# Reading a tyrosine- and lysine-rich TIR surface: what a binder needs, one swap at a time

The chemical problem here is a mixed surface. The target offers aromatic rings (Y11, Y63, Y69), positive charges (K40, K68) and many small polar groups (Q37, N38, S39, N66, S67). A binder has to cover the rings, answer the charges and still satisfy the polar groups between them.

The target is a TIR domain-containing protein from unclassified Clostridium. The binder is an antibody Fv, one heavy-chain and one light-chain variable domain. Residues are numbered sequentially along each chain.

Target: MIDIFLSYSSYDKFNINIMDDNLSPLSSKYNIWYYDQNSKITMEEVLEKLNYTDLFILVVSNYSLNSKYVQKEIDHAIQLTKEGQIRGLYSILIDKSIDISSDDRLPNYLKEKIFSVNSSVEISKIIEWIARDY

Starting design: VH: QVQLVQSGAEVKKPGASVKVSCKASGYTFLDLVIHWVRQAPGQRLEWMGWITADDGGTKYSQKFQGRVTITRDTSASTAYMELSSLRSEDTAVYYCAGFTSLEPLENTFAYWGQGTLVTVSS VL: DIQMTQSPSTLSASVGDRVTITCRASQSIDDDLAWYQQKPGKAPKLLIYDASTLYSGVPSRFSGSGSGTEFTLTISSLQPDDFATYYCQQGHSEPLTFGQGTKVEIK

Computed backbone of the complex, before any changes:
Amino acid sequence: MIDIFLSYSSYDKFNINIMDDNLSPLSSKYNIWYYDQNSKITMEEVLEKLNYTDLFILVVSNYSLNSKYVQKEIDHAIQLTKEGQIRGLYSILIDKSIDISSDDRLPNYLKEKIFSVNSSVEISKIIEWIARDY
Amino acid sequence: QVQLVQSGAEVKKPGASVKVSCKASGYTFLDLVIHWVRQAPGQRLEWMGWITADDGGTKYSQKFQGRVTITRDTSASTAYMELSSLRSEDTAVYYCAGFTSLEPLENTFAYWGQGTLVTVSS
Amino acid sequence: DIQMTQSPSTLSASVGDRVTITCRASQSIDDDLAWYQQKPGKAPKLLIYDASTLYSGVPSRFSGSGSGTEFTLTISSLQPDDFATYYCQQGHSEPLTFGQGTKVEIK
């Protein structure tokens, strides 16, 4: 069972609440970790989760790109990808006002495999699509 | 330069509801995250919840779940907080406060309304 | 919930004094700590975020330090405008919580 790290901002909660309803069927096939906004987990503990991650999937919004925690997760995930630990890096764009190809907040490693969504319901379908190749 | 202007003071009886408005100007409303925070006389500030102006997504403090509703009207650049089943303990100054999604200030209150005193007395 | 405890509750000081206020979290909040100044009848004003970052337009006599569970706000040379109540706030975990405040009074 592969380990998926879903990186997102808590201010995209509306989308995450919908994903909770849609992610439930996926939990029998994949270990999907995402931050619980009521959690007291520290940044060190979050980065430790990445050490055991197969797939890193970023939900892209102005909230996530301006989050200090998401930026640290991205930096660590890229390092682990260069070391061969993380097998894939993916971006799911939920804010269409962002031109992801030109946005300096996002490293080039996360500009290569981009999905755009019209609604949050599609996020779980994209996760399943990505995970099938692993 | 974000300015948050709140509605005026209210006096309510126990069991009533109150709806406080928070109008934003000087910046694009849709980029705002607006929180609601209250301060009872002589007490610490207490977080109530937030709304993202762009999609209307909300989160409420567990303490107020079921009594608080936060909404917004994008055409009026205004957020609202409604607190129902009022009690004397709800007497406080209610603030809207927040940050813009374009700044790295998440969960930090850079902008504040002037406050709205709500008095609940029988 | 993460509890925030400030000390002292009240502090008497003279203009020109170095003032230090401590904030302690009941568990680690990394550097997710903000400091606010509040004067009677006014909304709070942001001074410091991310434990040590000075907010735009705030005088450089204000500084913050700390991480984990223990944080400090320092006013290097107290000015007349600095007599107020100061609050810390953690932004690490919901519910977002504030300290009980430290009132800085003229000696």

All structures and binding effects below are computed, and none has been measured at the bench.

In the starting model, the heavy chain gathers around target Y11 and Y63. The light chain places acidic D31, D32 and D50 against target K68, while H92 and S93 reach the loop from Y35 to I41. Each step is compared with the working design, meaning the best one so far.

## 1. Heavy-chain W50Y + D55N

Both swaps are in CDR-H2. W50 packs against target Y11 and K13, while D55 only grazes F14.

The W50Y + D55N variant's predicted binding to the target parallels the working design's, so the starting design stays in place.

Y50 keeps Y11 but loses K13, and N55 now packs against F14. Elsewhere, heavy-chain T52 loses its packing on Y11, and light-chain E94 loses a backbone pairing with Q37. Gains and losses may roughly cancel.

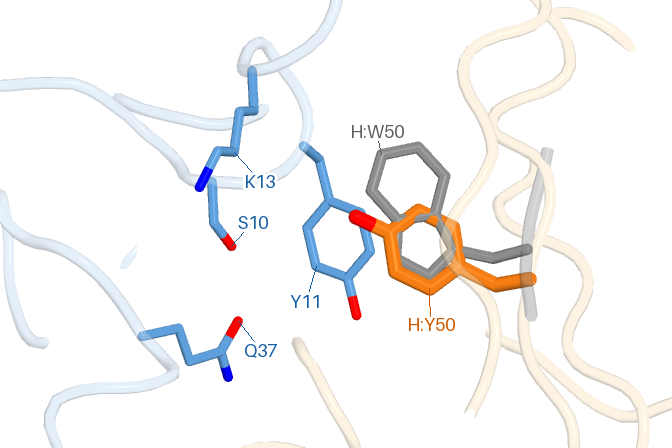
Close-up of heavy-chain W50Y, with the old side chain in gray, the new one in orange and target residues S10, Y11, K13 and Q37 in blue. The close-ups each come from a single predicted structure, whose polar contacts are dashed; the text counts only contacts that most of the models share.

## 2. Heavy-chain L102F + light-chain D50Y

L102, in CDR-H3, packs on target N62. D50, in CDR-L2, packs on K68 and forms a salt bridge with it.

L102F + D50Y leaves the binder's predicted hold on the target much looser than in the working design, and neither swap is kept.

The model finds no dependable placement for this variant, so its new contacts can't be read. One likely factor is that tyrosine has no negative charge to offer K68, but the pair doesn't show how much L102F contributes.

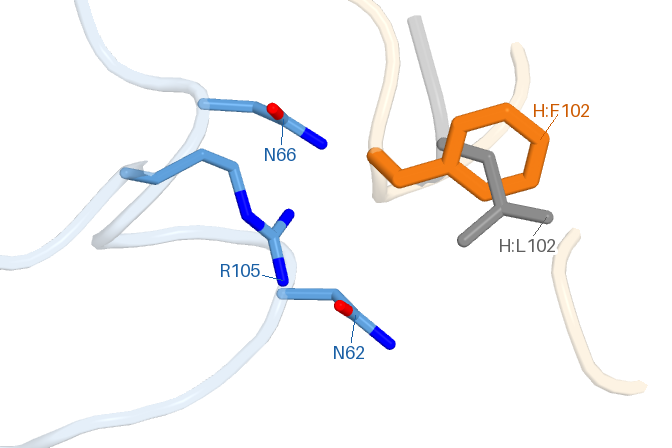
Close-up of heavy-chain L102F, laid onto the earlier design's pose, with target residues N62, N66 and R105.

## 3. Heavy-chain W50Y + light-chain E94A

W50Y returns with a different partner. W50 still touches Y11 and K13. E94, in CDR-L3, pairs with target Q37 backbone to backbone.

As far as binding the target goes, W50Y + E94A is predicted to be beneficial, a plain improvement. Both swaps are carried forward.

Y50 packs on Y11 and Q37 and also hydrogen-bonds to Q37. A94 keeps the backbone pairing, which doesn't need the glutamate side chain. Tyrosine probably suits this spot because it combines an aromatic ring with a polar group, though the pair doesn't say which swap matters more.

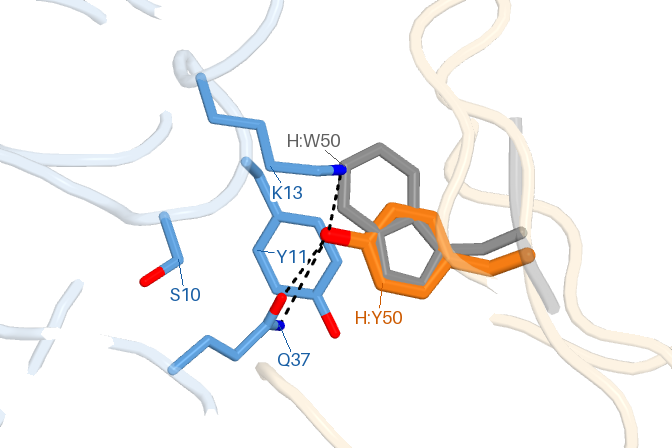
Close-up of heavy-chain W50Y, with target residues S10, Y11, K13 and Q37.

## 4. Heavy-chain V33T + N107L

V33, in CDR-H1, packs on target Y11 and Y63. N107, in CDR-H3, packs on Y11 and hydrogen-bonds to it.

With V33T + N107L, the binder is predicted to hold the target far less firmly, so the working design is unchanged.

Again the model gives no trustworthy pose. The swaps reverse the local chemistry: a polar group replaces a greasy one beside two rings, and leucine can't replace asparagine's side-chain hydrogen bonding. Either or both could be to blame.

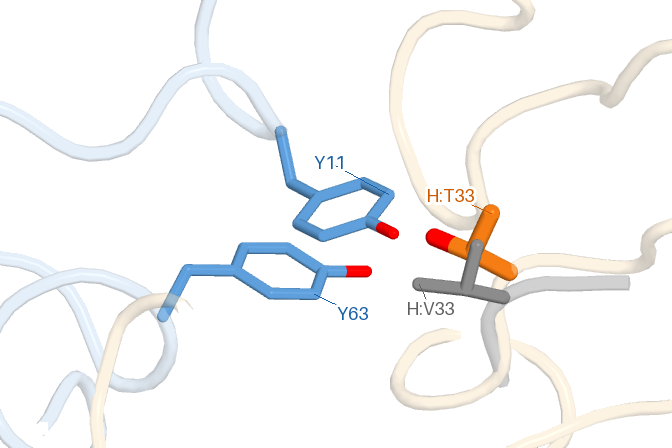
Close-up of heavy-chain V33T, laid onto the earlier design's pose, with target residues Y11 and Y63.

## 5. Heavy-chain D55N + K59E

Both positions are in CDR-H2. In the working design, D55 packs on target F14, while K59 packs on Q37 and hydrogen-bonds to N38.

The binder bearing D55N + K59E is predicted to engage the target less tightly than the working design does. Neither swap is kept.

N55 packs on F14 and N15, and its side chain hydrogen-bonds to the backbone of Y11. E59 forms a salt bridge with K13 but gives up Q37 and N38. Y50 also loses Q37, and T52 shifts its packing from Y11 to Y63. The new charge pair may not repay those lost contacts.

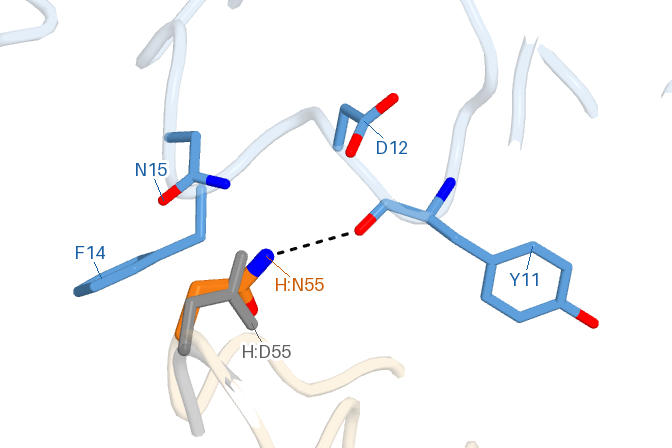
Close-up of heavy-chain D55N, with target residues Y11, D12, F14 and N15.

## 6. Heavy-chain D31G + E106M

D31, in CDR-H1, only brushes target Y63. E106, in CDR-H3, packs on S67 and hydrogen-bonds to it.

The D31G + E106M variant's predicted binding to the target is about level with the working design's, which stays as it was.

G31 still only brushes Y63. M106 loses the hydrogen bond and nearly all contact with S67. That loss would suggest a weaker design, so the contacts don't explain the tie.

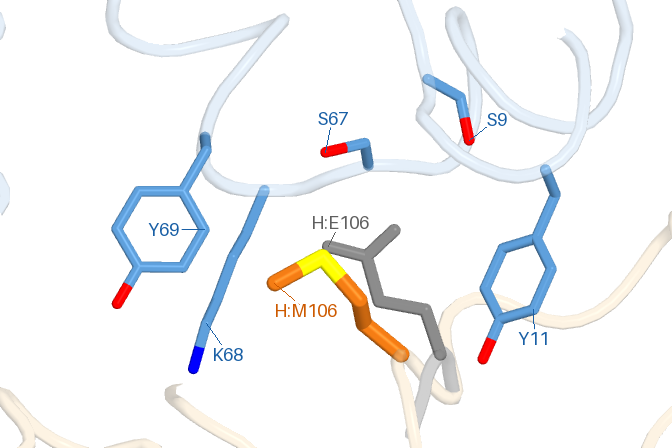
Close-up of heavy-chain E106M, with target residues S9, Y11, S67, K68 and Y69.

## 7. Heavy-chain N107T + light-chain S93Y

N107 packs on target Y11 and hydrogen-bonds to it. S93, in CDR-L3, packs on K40, and its side chain hydrogen-bonds to the backbone of N38 and S39.

N107T + S93Y leaves the predicted hold on the target much looser than in the working design, and both swaps are dropped.

T107 has little contact with Y11. Y93 keeps K40 but loses the hydrogen bonds to N38 and S39, and heavy-chain Y50 lets go of Q37. New backbone hydrogen bonds from heavy-chain E103 to N66 and E106 to Y11 don't appear to compensate. A small polar residue may fit the light-chain position better than a bulky ring.

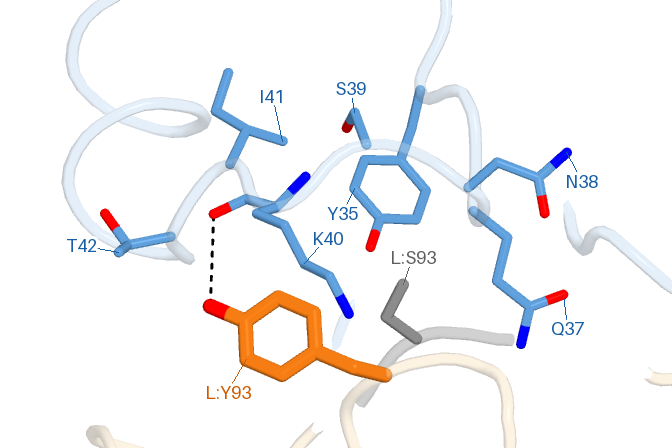
Close-up of light-chain S93Y, with target residues Y35, Q37, N38, S39, K40, I41 and T42.

## 8. Heavy-chain D55N + F99I

D55N comes back, this time with a CDR-H3 swap. D55 packs on target F14, and F99 packs on Y11.

As far as binding the target goes, D55N + F99I is predicted to be beneficial, again by a plain margin. Both swaps join the working design.

N55 packs on F14 and N15 and hydrogen-bonds to the backbone of Y11. I99 still packs on Y11. T52 now hydrogen-bonds to the backbone of Y11 and packs on Y63, D31 gains a backbone hydrogen bond to Y63, and N107 loses its packing on Y11. The extra polar contacts probably help, but N55 made the same ones in step 5, so they don't guarantee a gain.

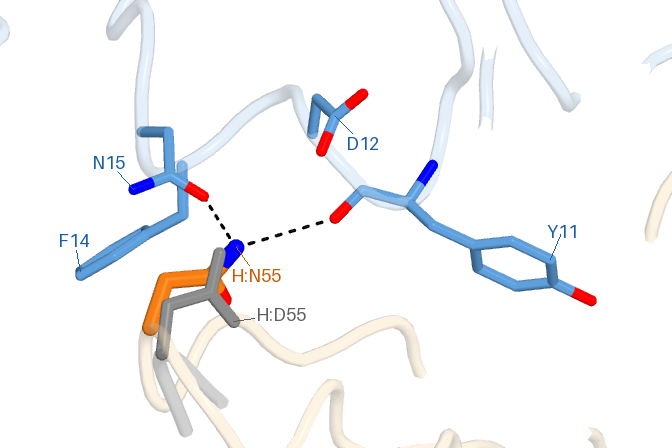
Close-up of heavy-chain D55N, with target residues Y11, D12, F14 and N15.

## 9. Heavy-chain Y50W + light-chain H92A

Y50 packs on target Y11 and Q37 and hydrogen-bonds to Q37. H92, in CDR-L3, packs on K40, makes a backbone hydrogen bond to Y35, and uses its side chain to hydrogen-bond to Y69 and the backbone of I41.

With Y50W + H92A, the binder is predicted to hold the target far less firmly, so neither swap is kept.

W50 packs on S10 and Y11 but loses Q37. A92 is left with slight contact to Q37 and Y69. K59 also loses Q37 and N38, despite a new salt bridge between light-chain D1 and K40. Alanine can't make histidine's side-chain hydrogen bonds, which is a likely part of the cost.

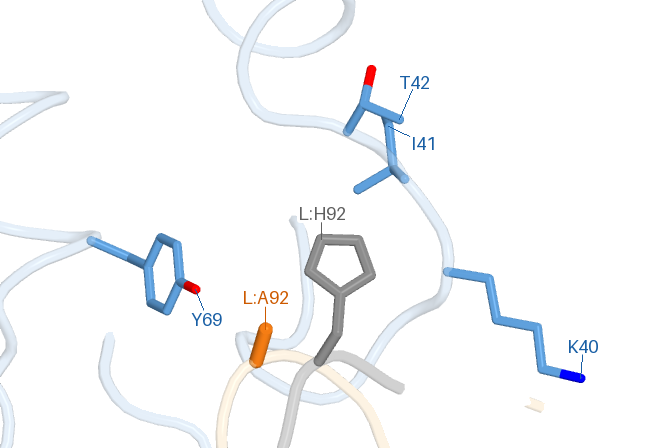
Close-up of light-chain H92A, with target residues K40, I41, T42 and Y69.

## 10. Heavy-chain Y50G + T52S

Y50 has the Y11 and Q37 contacts described above. T52, its CDR-H2 neighbor, hydrogen-bonds to the backbone of target Y11 and packs on Y63.

The binder bearing Y50G + T52S is predicted to engage the target far less tightly than the working design does. The design stays unchanged.

No reliable pose emerges, so there are no new contacts to interpret. Glycine removes the whole tyrosine side chain, which probably matters, but the effect of T52S can't be separated.

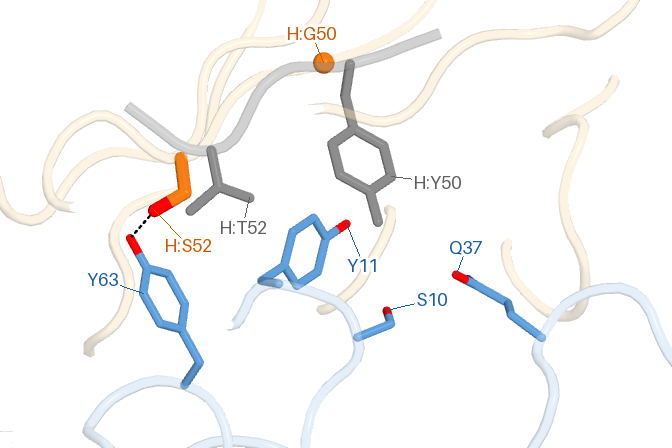
Close-up of heavy-chain T52S and Y50G, with target residues S10, Y11, Q37 and Y63.

## 11. Heavy-chain E106Q + light-chain Q27E

E106 packs on target S67 and hydrogen-bonds to it. Q27, in CDR-L1, packs on K40.

The E106Q + Q27E variant's predicted binding to the target falls below the working design's, and neither swap is carried forward.

On paper, the contacts look richer. Q106 keeps S67 and adds a hydrogen bond to the backbone of N66, while E27 keeps K40 and adds a salt bridge. The contacts don't explain the weaker prediction.

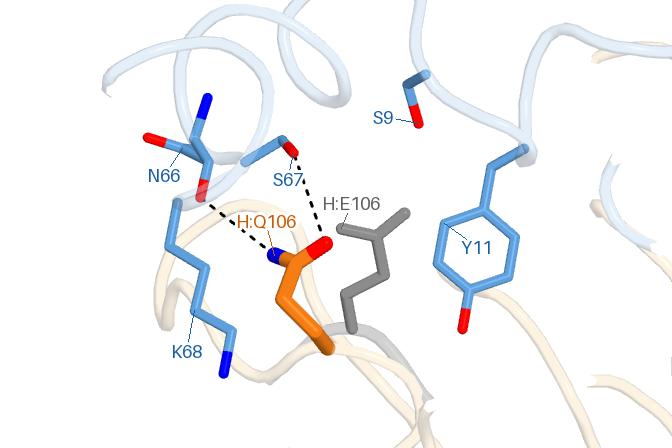
Close-up of heavy-chain E106Q, with target residues S9, Y11, N66, S67 and K68.

## 12. Heavy-chain T52I + I99V

T52 hydrogen-bonds to the backbone of target Y11 and packs on Y63. I99 packs on Y11.

T52I + I99V leaves the predicted hold on the target looser than in the working design, which is retained.

I52 and V99 both pack on Y11, but I52 loses Y63 and the hydrogen bond. N55 loses its own hydrogen bond to the Y11 backbone too. Isoleucine's side chain can't hydrogen-bond, which may account for part of the drop.

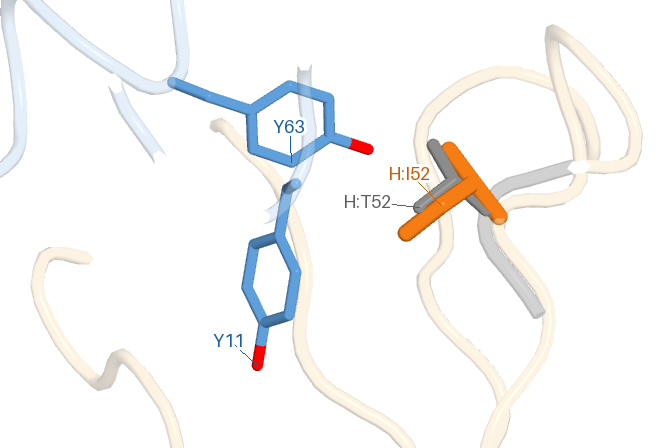
Close-up of heavy-chain T52I, with target residues Y11 and Y63.

## 13. Heavy-chain N55L + E103P

N55 packs on target F14 and N15 and hydrogen-bonds to the backbone of Y11. E103, in CDR-H3, merely grazes N66.

As far as binding the target goes, N55L + E103P is predicted to be detrimental, and both swaps are left out.

L55 retains only a light touch on N15, and P103 has no lasting contact. D31 and T52 lose their hydrogen bonds to Y63 and Y11, and S101 loses its packing on Y63. Leucine's inability to hydrogen-bond is a plausible contributor.

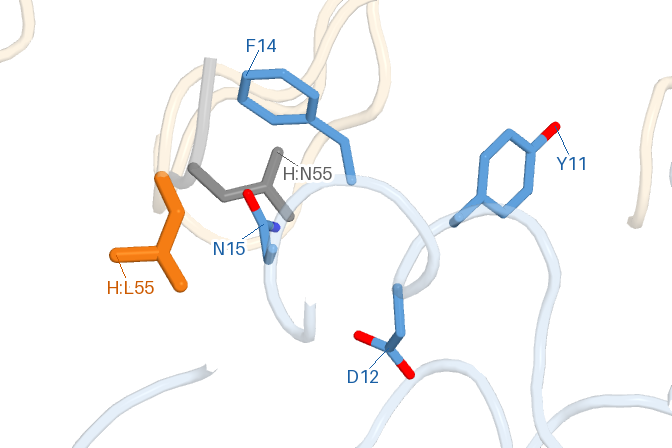
Close-up of heavy-chain N55L, with target residues Y11, D12, F14 and N15.

## 14. Heavy-chain P104F

This swap comes alone. P104, in CDR-H3, only grazes target N66.

With P104F, the binder is predicted to hold the target more firmly, a plain gain, and the swap is kept.

F104 packs on Y11, Y63, N66 and S67. E106 now also packs on K68 and hydrogen-bonds to its backbone. T52 loses its packing on Y63, and N107 loses a backbone hydrogen bond to Y11. A large aromatic side chain probably gains by covering the two tyrosines, and here the benefit belongs to a single swap.

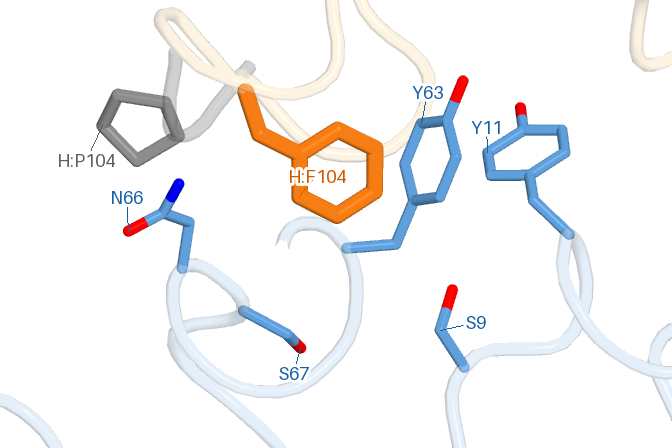
Close-up of heavy-chain P104F, with target residues S9, Y11, Y63, N66 and S67.

## The resulting design

The best design is the one from step 14. It carries heavy-chain W50Y, D55N, F99I and P104F plus light-chain E94A, and its predicted binding is far better than the starting design's.

Final design: VH: QVQLVQSGAEVKKPGASVKVSCKASGYTFLDLVIHWVRQAPGQRLEWMGYITADNGGTKYSQKFQGRVTITRDTSASTAYMELSSLRSEDTAVYYCAGITSLEFLENTFAYWGQGTLVTVSS VL: DIQMTQSPSTLSASVGDRVTITCRASQSIDDDLAWYQQKPGKAPKLLIYDASTLYSGVPSRFSGSGSGTEFTLTISSLQPDDFATYYCQQGHSAPLTFGQGTKVEIK

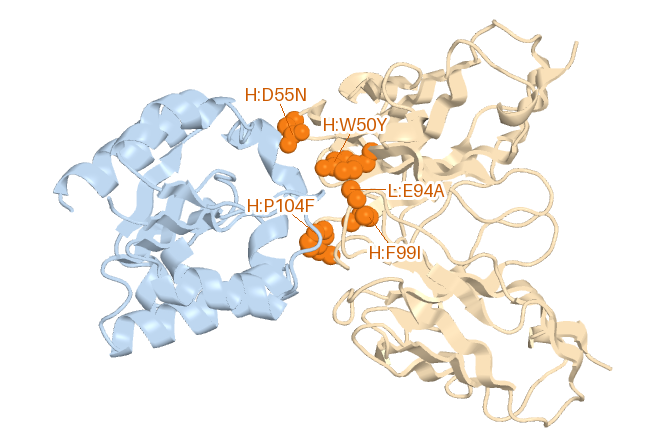
The whole final complex, with the target in pale blue, the binder in pale orange and the side chains that differ from the start shown as orange spheres.

## What this target wants from a binder

The predictions favor a heavy chain that surrounds Y11 and Y63 with aromatic and greasy groups while keeping polar ones nearby. The clearest lesson is at 104, where phenylalanine helps on its own. At 50, tyrosine fits best with the results, since it reaches both Y11 and Q37; tryptophan and glycine both appear in losing pairs. At 55, asparagine looks useful but depends on its partners, and leucine looks poor. Keep a hydrogen-bonding side chain at 52 and asparagine at 107, with the caution that every test there was paired. Position 99 accepts isoleucine, while valine remains unresolved.

On the light chain, keep the acids facing K68, especially D50, and keep H92 and S93 for the Y35 to I41 loop. Position 94 tolerates alanine because its contact runs through the backbone.

Avoid trading polar contacts for bulk or grease, and don't assume that an added salt bridge pays: K59E and Q27E each gain one in a pair predicted to be weaker. Heavy-chain E106 is a reminder of the limits, since methionine ties and glutamine loses, in pairs, for reasons the contacts don't reveal.